# Side-chain edits in a minibinder against a KfrA domain protein

The target is a KfrA N-terminal DNA-binding domain-containing protein from Pseudomonas.

Target sequence: MNNTVLERIFNVATELYMTNGKKSYPTVHQVRAIAKTDMNTTSEAMRQWRKEMDAEKSDQSNGSETFQKAISEATATLWSIAEHAAGENLRKAQKAWNTEKSELGEKTQTLINENEQLRYDLDLAKKINLDQAGELLDEMTYRKIAETALEEEKQKNQKLTELLNLQK

Starting binder sequence: GPRPGETREEYFERDYRESLIKILRKGIKKLDVEEEEKVEEQRRASGDGSEEGQRKIRRLKRDFDEIKFNLRKKIKALQ

Modelled complex:
Amino acid sequence: MNNTVLERIFNVATELYMTNGKKSYPTVHQVRAIAKTDMNTTSEAMRQWRKEMDAEKSDQSNGSETFQKAISEATATLWSIAEHAAGENLRKAQKAWNTEKSELGEKTQTLINENEQLRYDLDLAKKINLDQAGELLDEMTYRKIAETALEEEKQKNQKLTELLNLQK
Amino acid sequence: GPRPGETREEYFERDYRESLIKILRKGIKKLDVEEEEKVEEQRRASGDGSEEGQRKIRRLKRDFDEIKFNLRKKIKALQ
């Protein structure tokens, strides 16, 4: 049997076995469907695969526990390194966001203070404008009264002048 | 950057998970390299024609496959 074909069948069988949680060996049909190999070749390879797996189970109880422990420790180590590196990135991002938040807070407070001052200035200007408008109205009213009184006196003076010219 | 409707905490959690996935995938690639080195070492020690040597190579590949399978399972859980 070609070693390349054997390797392909073994890889498929092993992955199916692990995916099933090692509950049962995969069937020839399951492996053949994925490996895309003929039935006779797949059947013979699976007999050999099962024989090797059975032999490994016996051998594991005698000596391979140290290797399995090393695998477990390597996996835990890789996980720990990954958690540390990812945590570092998160901490850096949180620090940058906290700095940005503080800077934006300071700018926001400055703008609030400026807005409050502008509102005060505007209200004061409106009050001054209303006061000045009232003063102007009063002055225009007084001017109109004075103009009316002046026109009445001019008419009186003109009439008296006409009366004096008739004697004489 | 954050997605539409995503809170700040949701963004940080997603970025953490994505960073973790990237690191684990790099680890799997390093295991691919180490596997090839160990398989080649075994070939030199036992020769290509030996049935015992070929069986030992197949066991090495299965052991590395198990490590990678467990790491891929963790990656899938983060997604």

All structures and all shifts in binding described here are computed, and none has been checked by experiment.

## 1. Phe69Ile

Phe69, on the binder's second helix, rests against the target's Met18 and Thr19. What happens when its ring gives way to isoleucine?

Result: The candidate is a poorer predicted binder, so the start remains the parent sequence. Its pose is too uncertain to read contacts from, though a shorter, branched side chain may cover this surface less well.

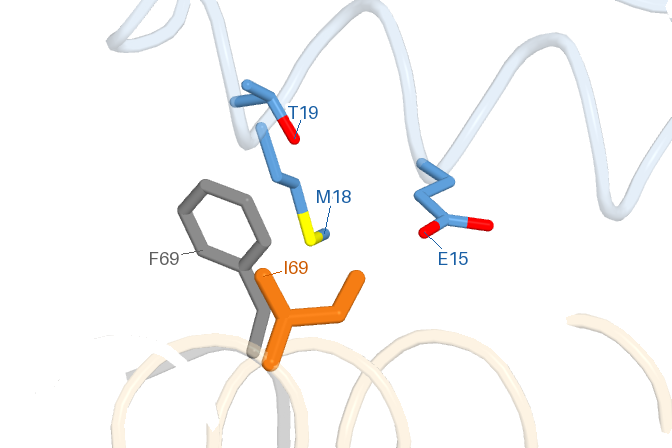
Phe69Ile near target Glu15, Met18 and Thr19, with the old side chain gray, the new one orange and target residues blue. These views use one predicted model apiece and draw its polar contacts as dashes; the text counts only contacts that most of the models share.

## 2. Asp15Ile

Asp15, on the binder's first helix, has no consistent partner on the target. Does an isoleucine here matter?

Result: This is a far better predicted binder and becomes the parent sequence. Ile15 meets target Ala93, while binder Ser19 gains a hydrogen bond to target Asn89 and binder Ile23 reaches target Ala86. This largely nonpolar stretch probably suits a hydrocarbon better than a charge.

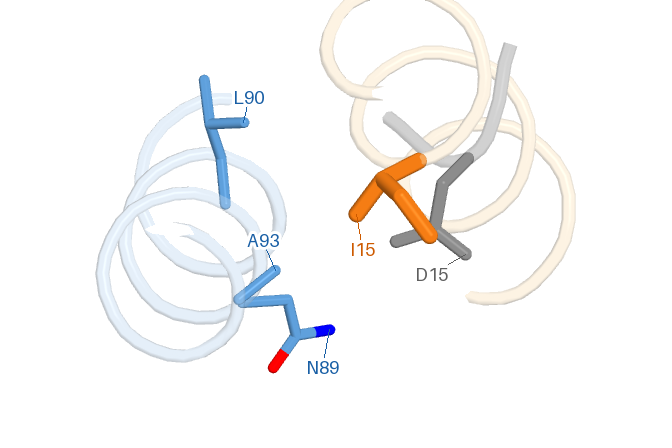
Asp15Ile beside target Asn89, Leu90 and Ala93.

## 3. Pro2Phe

Pro2, in the binder's opening loop, lies against target Trp97. How does phenylalanine compare?

Result: Predicted binding is about the same, and Pro2 stays. The new ring only grazes Trp97, and binder Tyr11 and Ser19 lose their packing with target Trp97 and Asn89, respectively. Nearby aromatic rings do not necessarily stack.

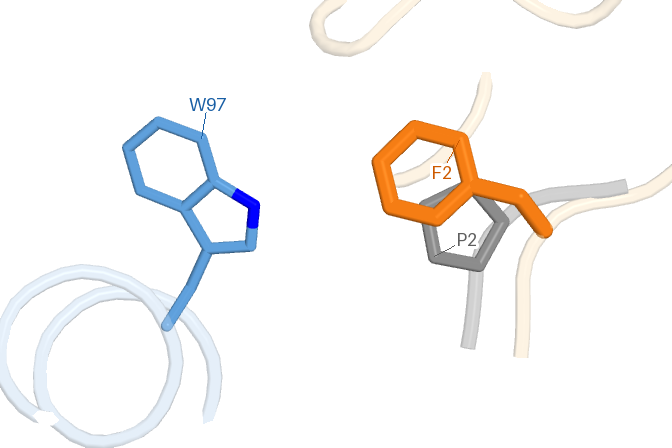
Pro2Phe beside target Trp97.

## 4. Lys74Leu

Lys74, on the binder's second helix, leans on target Trp79. What does leucine do in its place?

Result: The edit gives a poorer predicted binder and is dropped. Leucine still touches Trp79, but binder Ile23 loses target Ala86. Lysine's longer reach, or its positive charge near the aromatic ring, may be what counts.

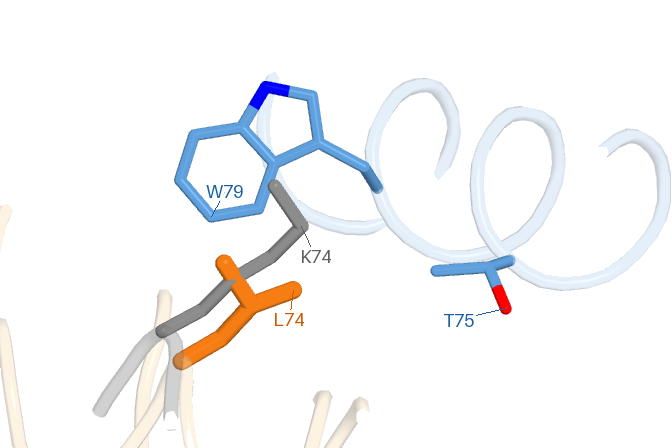
Lys74Leu with target Thr75 and Trp79.

## 5. Asp63Tyr

The binder's Asp63, midway along the second helix, touches target Phe67. What follows if it becomes tyrosine?

Result: A better predicted binder emerges as the new parent sequence. Tyr63 spans target Phe67, Ala70 and Ile71, probably covering this hydrophobic patch better than a small acid can. Binder Arg59 switches its salt bridge from target Asp59 to Glu56 and gains contacts with Phe67 and the Asn62 backbone, while binder Arg62 loses its bridge to target Glu52.

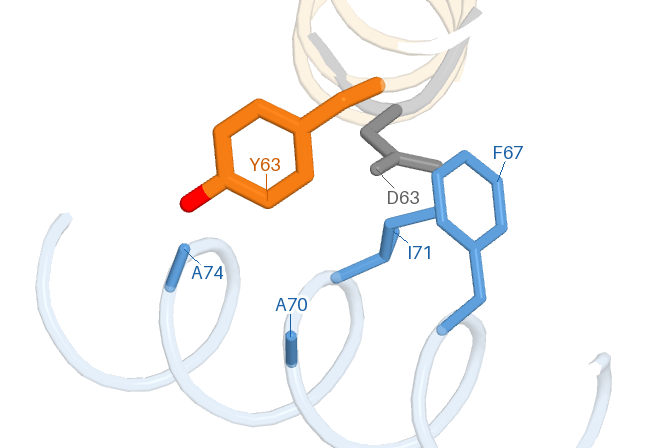
Asp63Tyr with target Phe67, Ala70, Ile71 and Ala74.

## 6. Leu24Ile

Leu24, on the binder's first helix, sits against target Trp79 and Ala82. Does its isomer, isoleucine, behave differently?

Result: The prediction hardly moves, and leucine is retained. Isoleucine keeps both partners. Binder Leu71 and Leu78 gain contacts with target Thr75 and Trp79, respectively, without evident benefit.

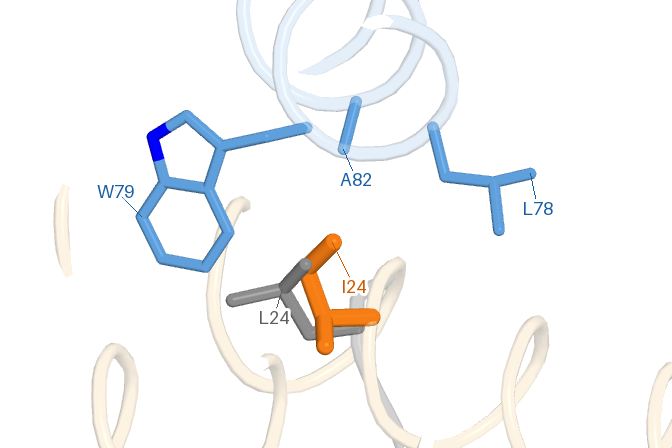
Leu24Ile with target Leu78, Trp79 and Ala82.

## 7. Arg58Leu

Arg58, on the binder's second helix, lies along target Phe10 and forms a salt bridge with target Glu52. How does leucine fare here?

Result: Leucine makes a poorer predicted binder, so arginine stays. It touches both residues but cannot pair with the acid. Binder Arg59 and Lys61 also lose their bridges to target Glu56 and Glu7, suggesting that Arg58 supports a wider charge network.

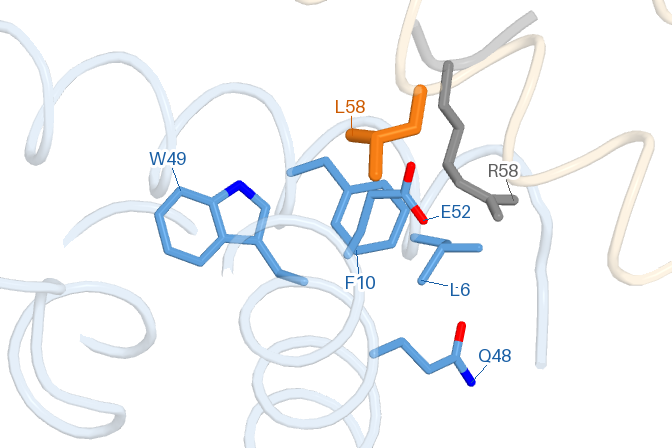
Arg58Leu among target Leu6, Phe10, Gln48, Trp49 and Glu52.

## 8. Arg59Tyr

The binder's neighboring Arg59 engages the target through a salt bridge to Glu56, a hydrogen bond to the Asn62 backbone and contact with Phe67. What is the effect of tyrosine?

Result: This candidate is a poorer predicted binder than the parent sequence and is set aside. Only the Phe67 contact survives, and the ring apparently cannot make up for the missing polar interactions.

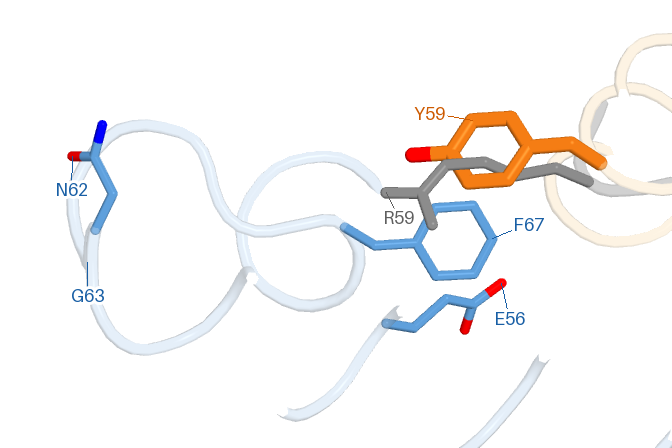
Arg59Tyr with target Glu56, Asn62, Gly63 and Phe67.

## 9. Glu66Ser

Glu66, on the binder's second helix, touches the target's Met18 and Ile71, pairs with its Lys22 and hydrogen-bonds to its Gln68. What changes with serine?

Result: The design becomes a poorer predicted binder, and Glu66 is kept. Serine, probably too short to span the site, holds only Ile71. Binder Arg62 regains target Glu52 but loses Phe67, and binder Arg59 loses its hydrogen bond to the target backbone.

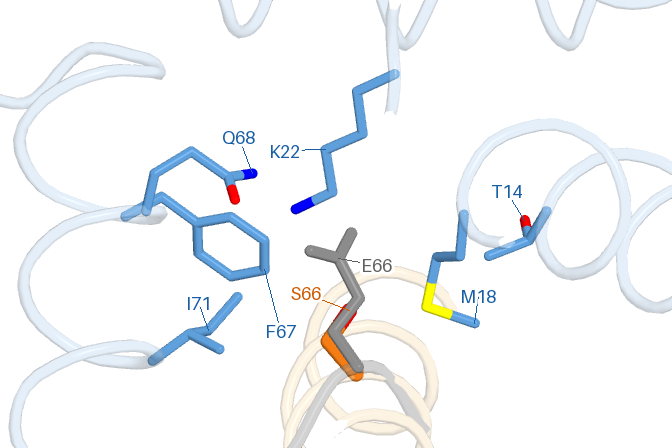
Glu66Ser with target Met18, Lys22, Gln68 and Ile71.

## 10. Asp65Gln

Next door, binder Asp65 only brushes target Asn11 and Met18. What does a longer, neutral glutamine do?

Result: Glutamine yields a better predicted binder and joins the parent sequence. It hydrogen-bonds to the target's Asn11 backbone and settles against Thr14 and Met18, although binder Arg59 loses its packing with target Glu56. The added reach and an amide that can donate a hydrogen bond likely explain the gain.

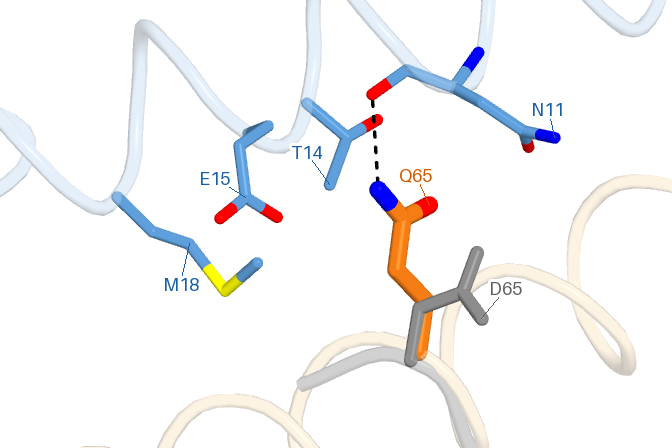
Asp65Gln with target Asn11, Thr14, Glu15 and Met18.

## 11. Ile15Met

On the first helix, binder Ile15 contacts target Ala93. How does flexible methionine compare?

Result: The two are about level in predicted binding, and isoleucine stays. Methionine also reaches Ala93, suggesting that nonpolar character matters more here than exact shape.

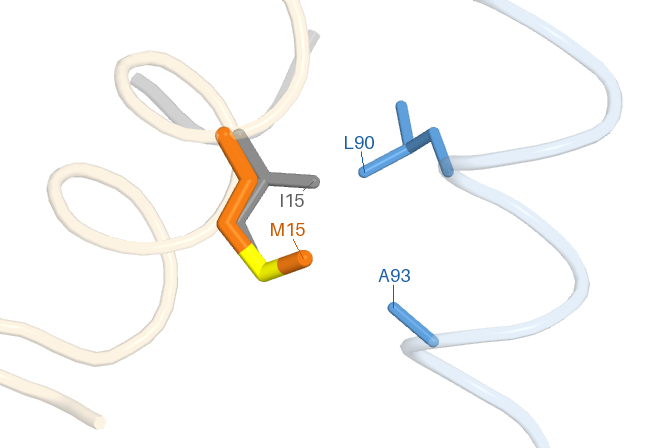
Ile15Met beside target Leu90 and Ala93.

## 12. Ile67Val

Ile67, on the binder's second helix, nestles against target Ile71 and Ala74. Does trimming it to valine matter?

Result: The candidate is a comparable predicted binder and is not adopted. Valine keeps both contacts, so the extra carbon seems dispensable.

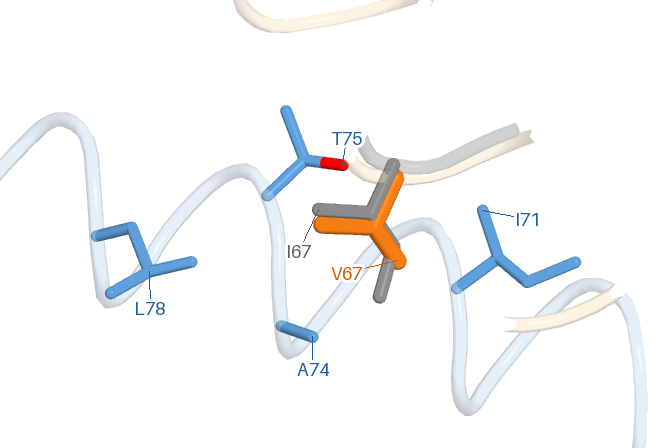
Ile67Val with target Ile71, Ala74, Thr75 and Leu78.

## 13. Arg8Lys

Arg8, early in the binder's first helix, lies against target Trp97. What if lysine takes over?

Result: Predicted binding is essentially unchanged, and the parent sequence stands. Lysine also meets Trp97, so either long, positive side chain appears to serve.

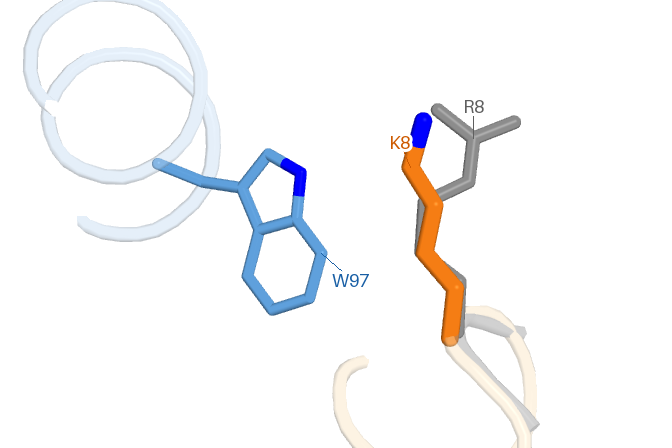
Arg8Lys beside target Trp97.

## 14. Phe12Val

Phe12, on the binder's first helix, contacts target Leu90, Ala93, Gln94 and Trp97. What happens with the much smaller valine?

Result: It makes neither a better nor a poorer predicted binder to any clear degree, and Phe12 stays. Valine keeps only Leu90, and binder Ile15 shifts from target Ala93 to Leu90. The contacts do not explain why so little changes.

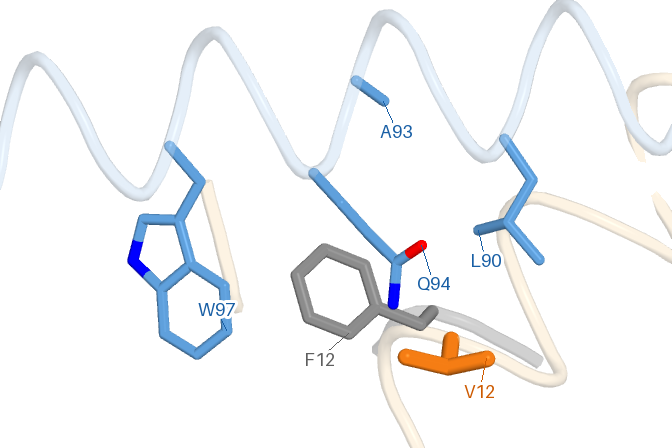
Phe12Val with target Leu90, Ala93, Gln94 and Trp97.

## 15. Phe12His

Suppose binder Phe12, lying along the target from Leu90 to Trp97, becomes histidine instead. How does a more polar ring fare?

Result: This is a similar predicted binder, leaving the parent sequence as it is. Histidine touches target Leu90 and Gln94, and phenylalanine's wider footprint appears to add little.

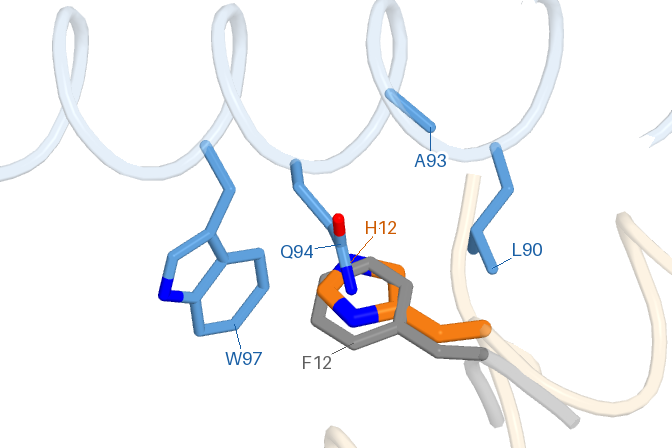
Phe12His with target Leu90, Ala93, Gln94 and Trp97.

## 16. Pro2Asp

The binder's loop residue Pro2 rests on target Trp97. What does aspartate do there?

Result: Predicted binding holds roughly steady, and the edit is not kept. Aspartate finds no lasting partner, and binder Tyr11, Ile15 and Gln65 lose touch with target Trp97, Ala93 and Met18, respectively. Why these losses carry no clear cost is not apparent.

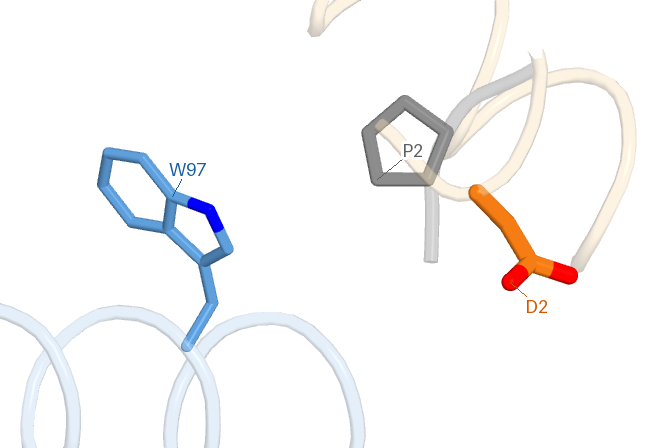
Pro2Asp beside target Trp97.

## The overall best design and what the target wants

The best design carries Asp15Ile/Asp63Tyr/Asp65Gln. It is a far better predicted binder than the start, with a confidently modelled interface.

Final sequence: GPRPGETREEYFERIYRESLIKILRKGIKKLDVEEEEKVEEQRRASGDGSEEGQRKIRRLKRYFQEIKFNLRKKIKALQ

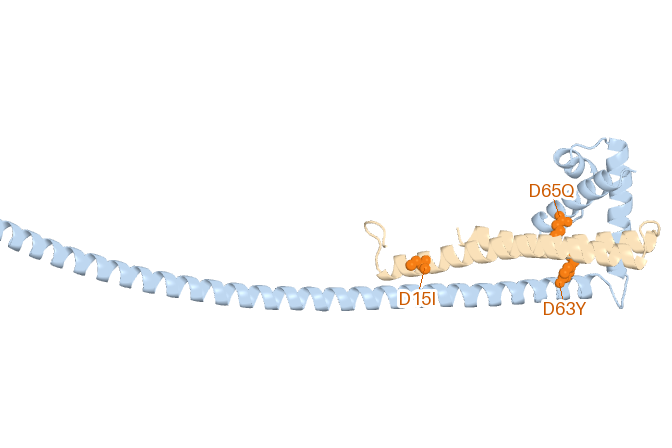
The whole final complex, with the target pale blue, the binder pale orange and the Asp15Ile/Asp63Tyr/Asp65Gln side chains as orange spheres.

The predictions favor uncharged side chains over aspartate at three binder positions. Position 15, the site of the largest gain, suits isoleucine or methionine near target Ala93. Position 63 suits tyrosine across target Phe67, Ala70 and Ile71, and position 65 suits a glutamine that reaches the target's Asn11 backbone.

They also favor keeping long, charged side chains where the target offers an opposite charge: binder Arg58, Arg59 and Glu66 against target Glu52, Glu56 and Lys22. Binder Phe69 is preferred to isoleucine beside target Met18, and binder Lys74 to leucine beside target Trp79. Binder positions 2, 8, 12, 24 and 67 tolerate the edits tried.

For predicted binding, the things to avoid are short acids facing the target's nonpolar patches and edits that give up the salt bridges at binder positions 58, 59 and 66.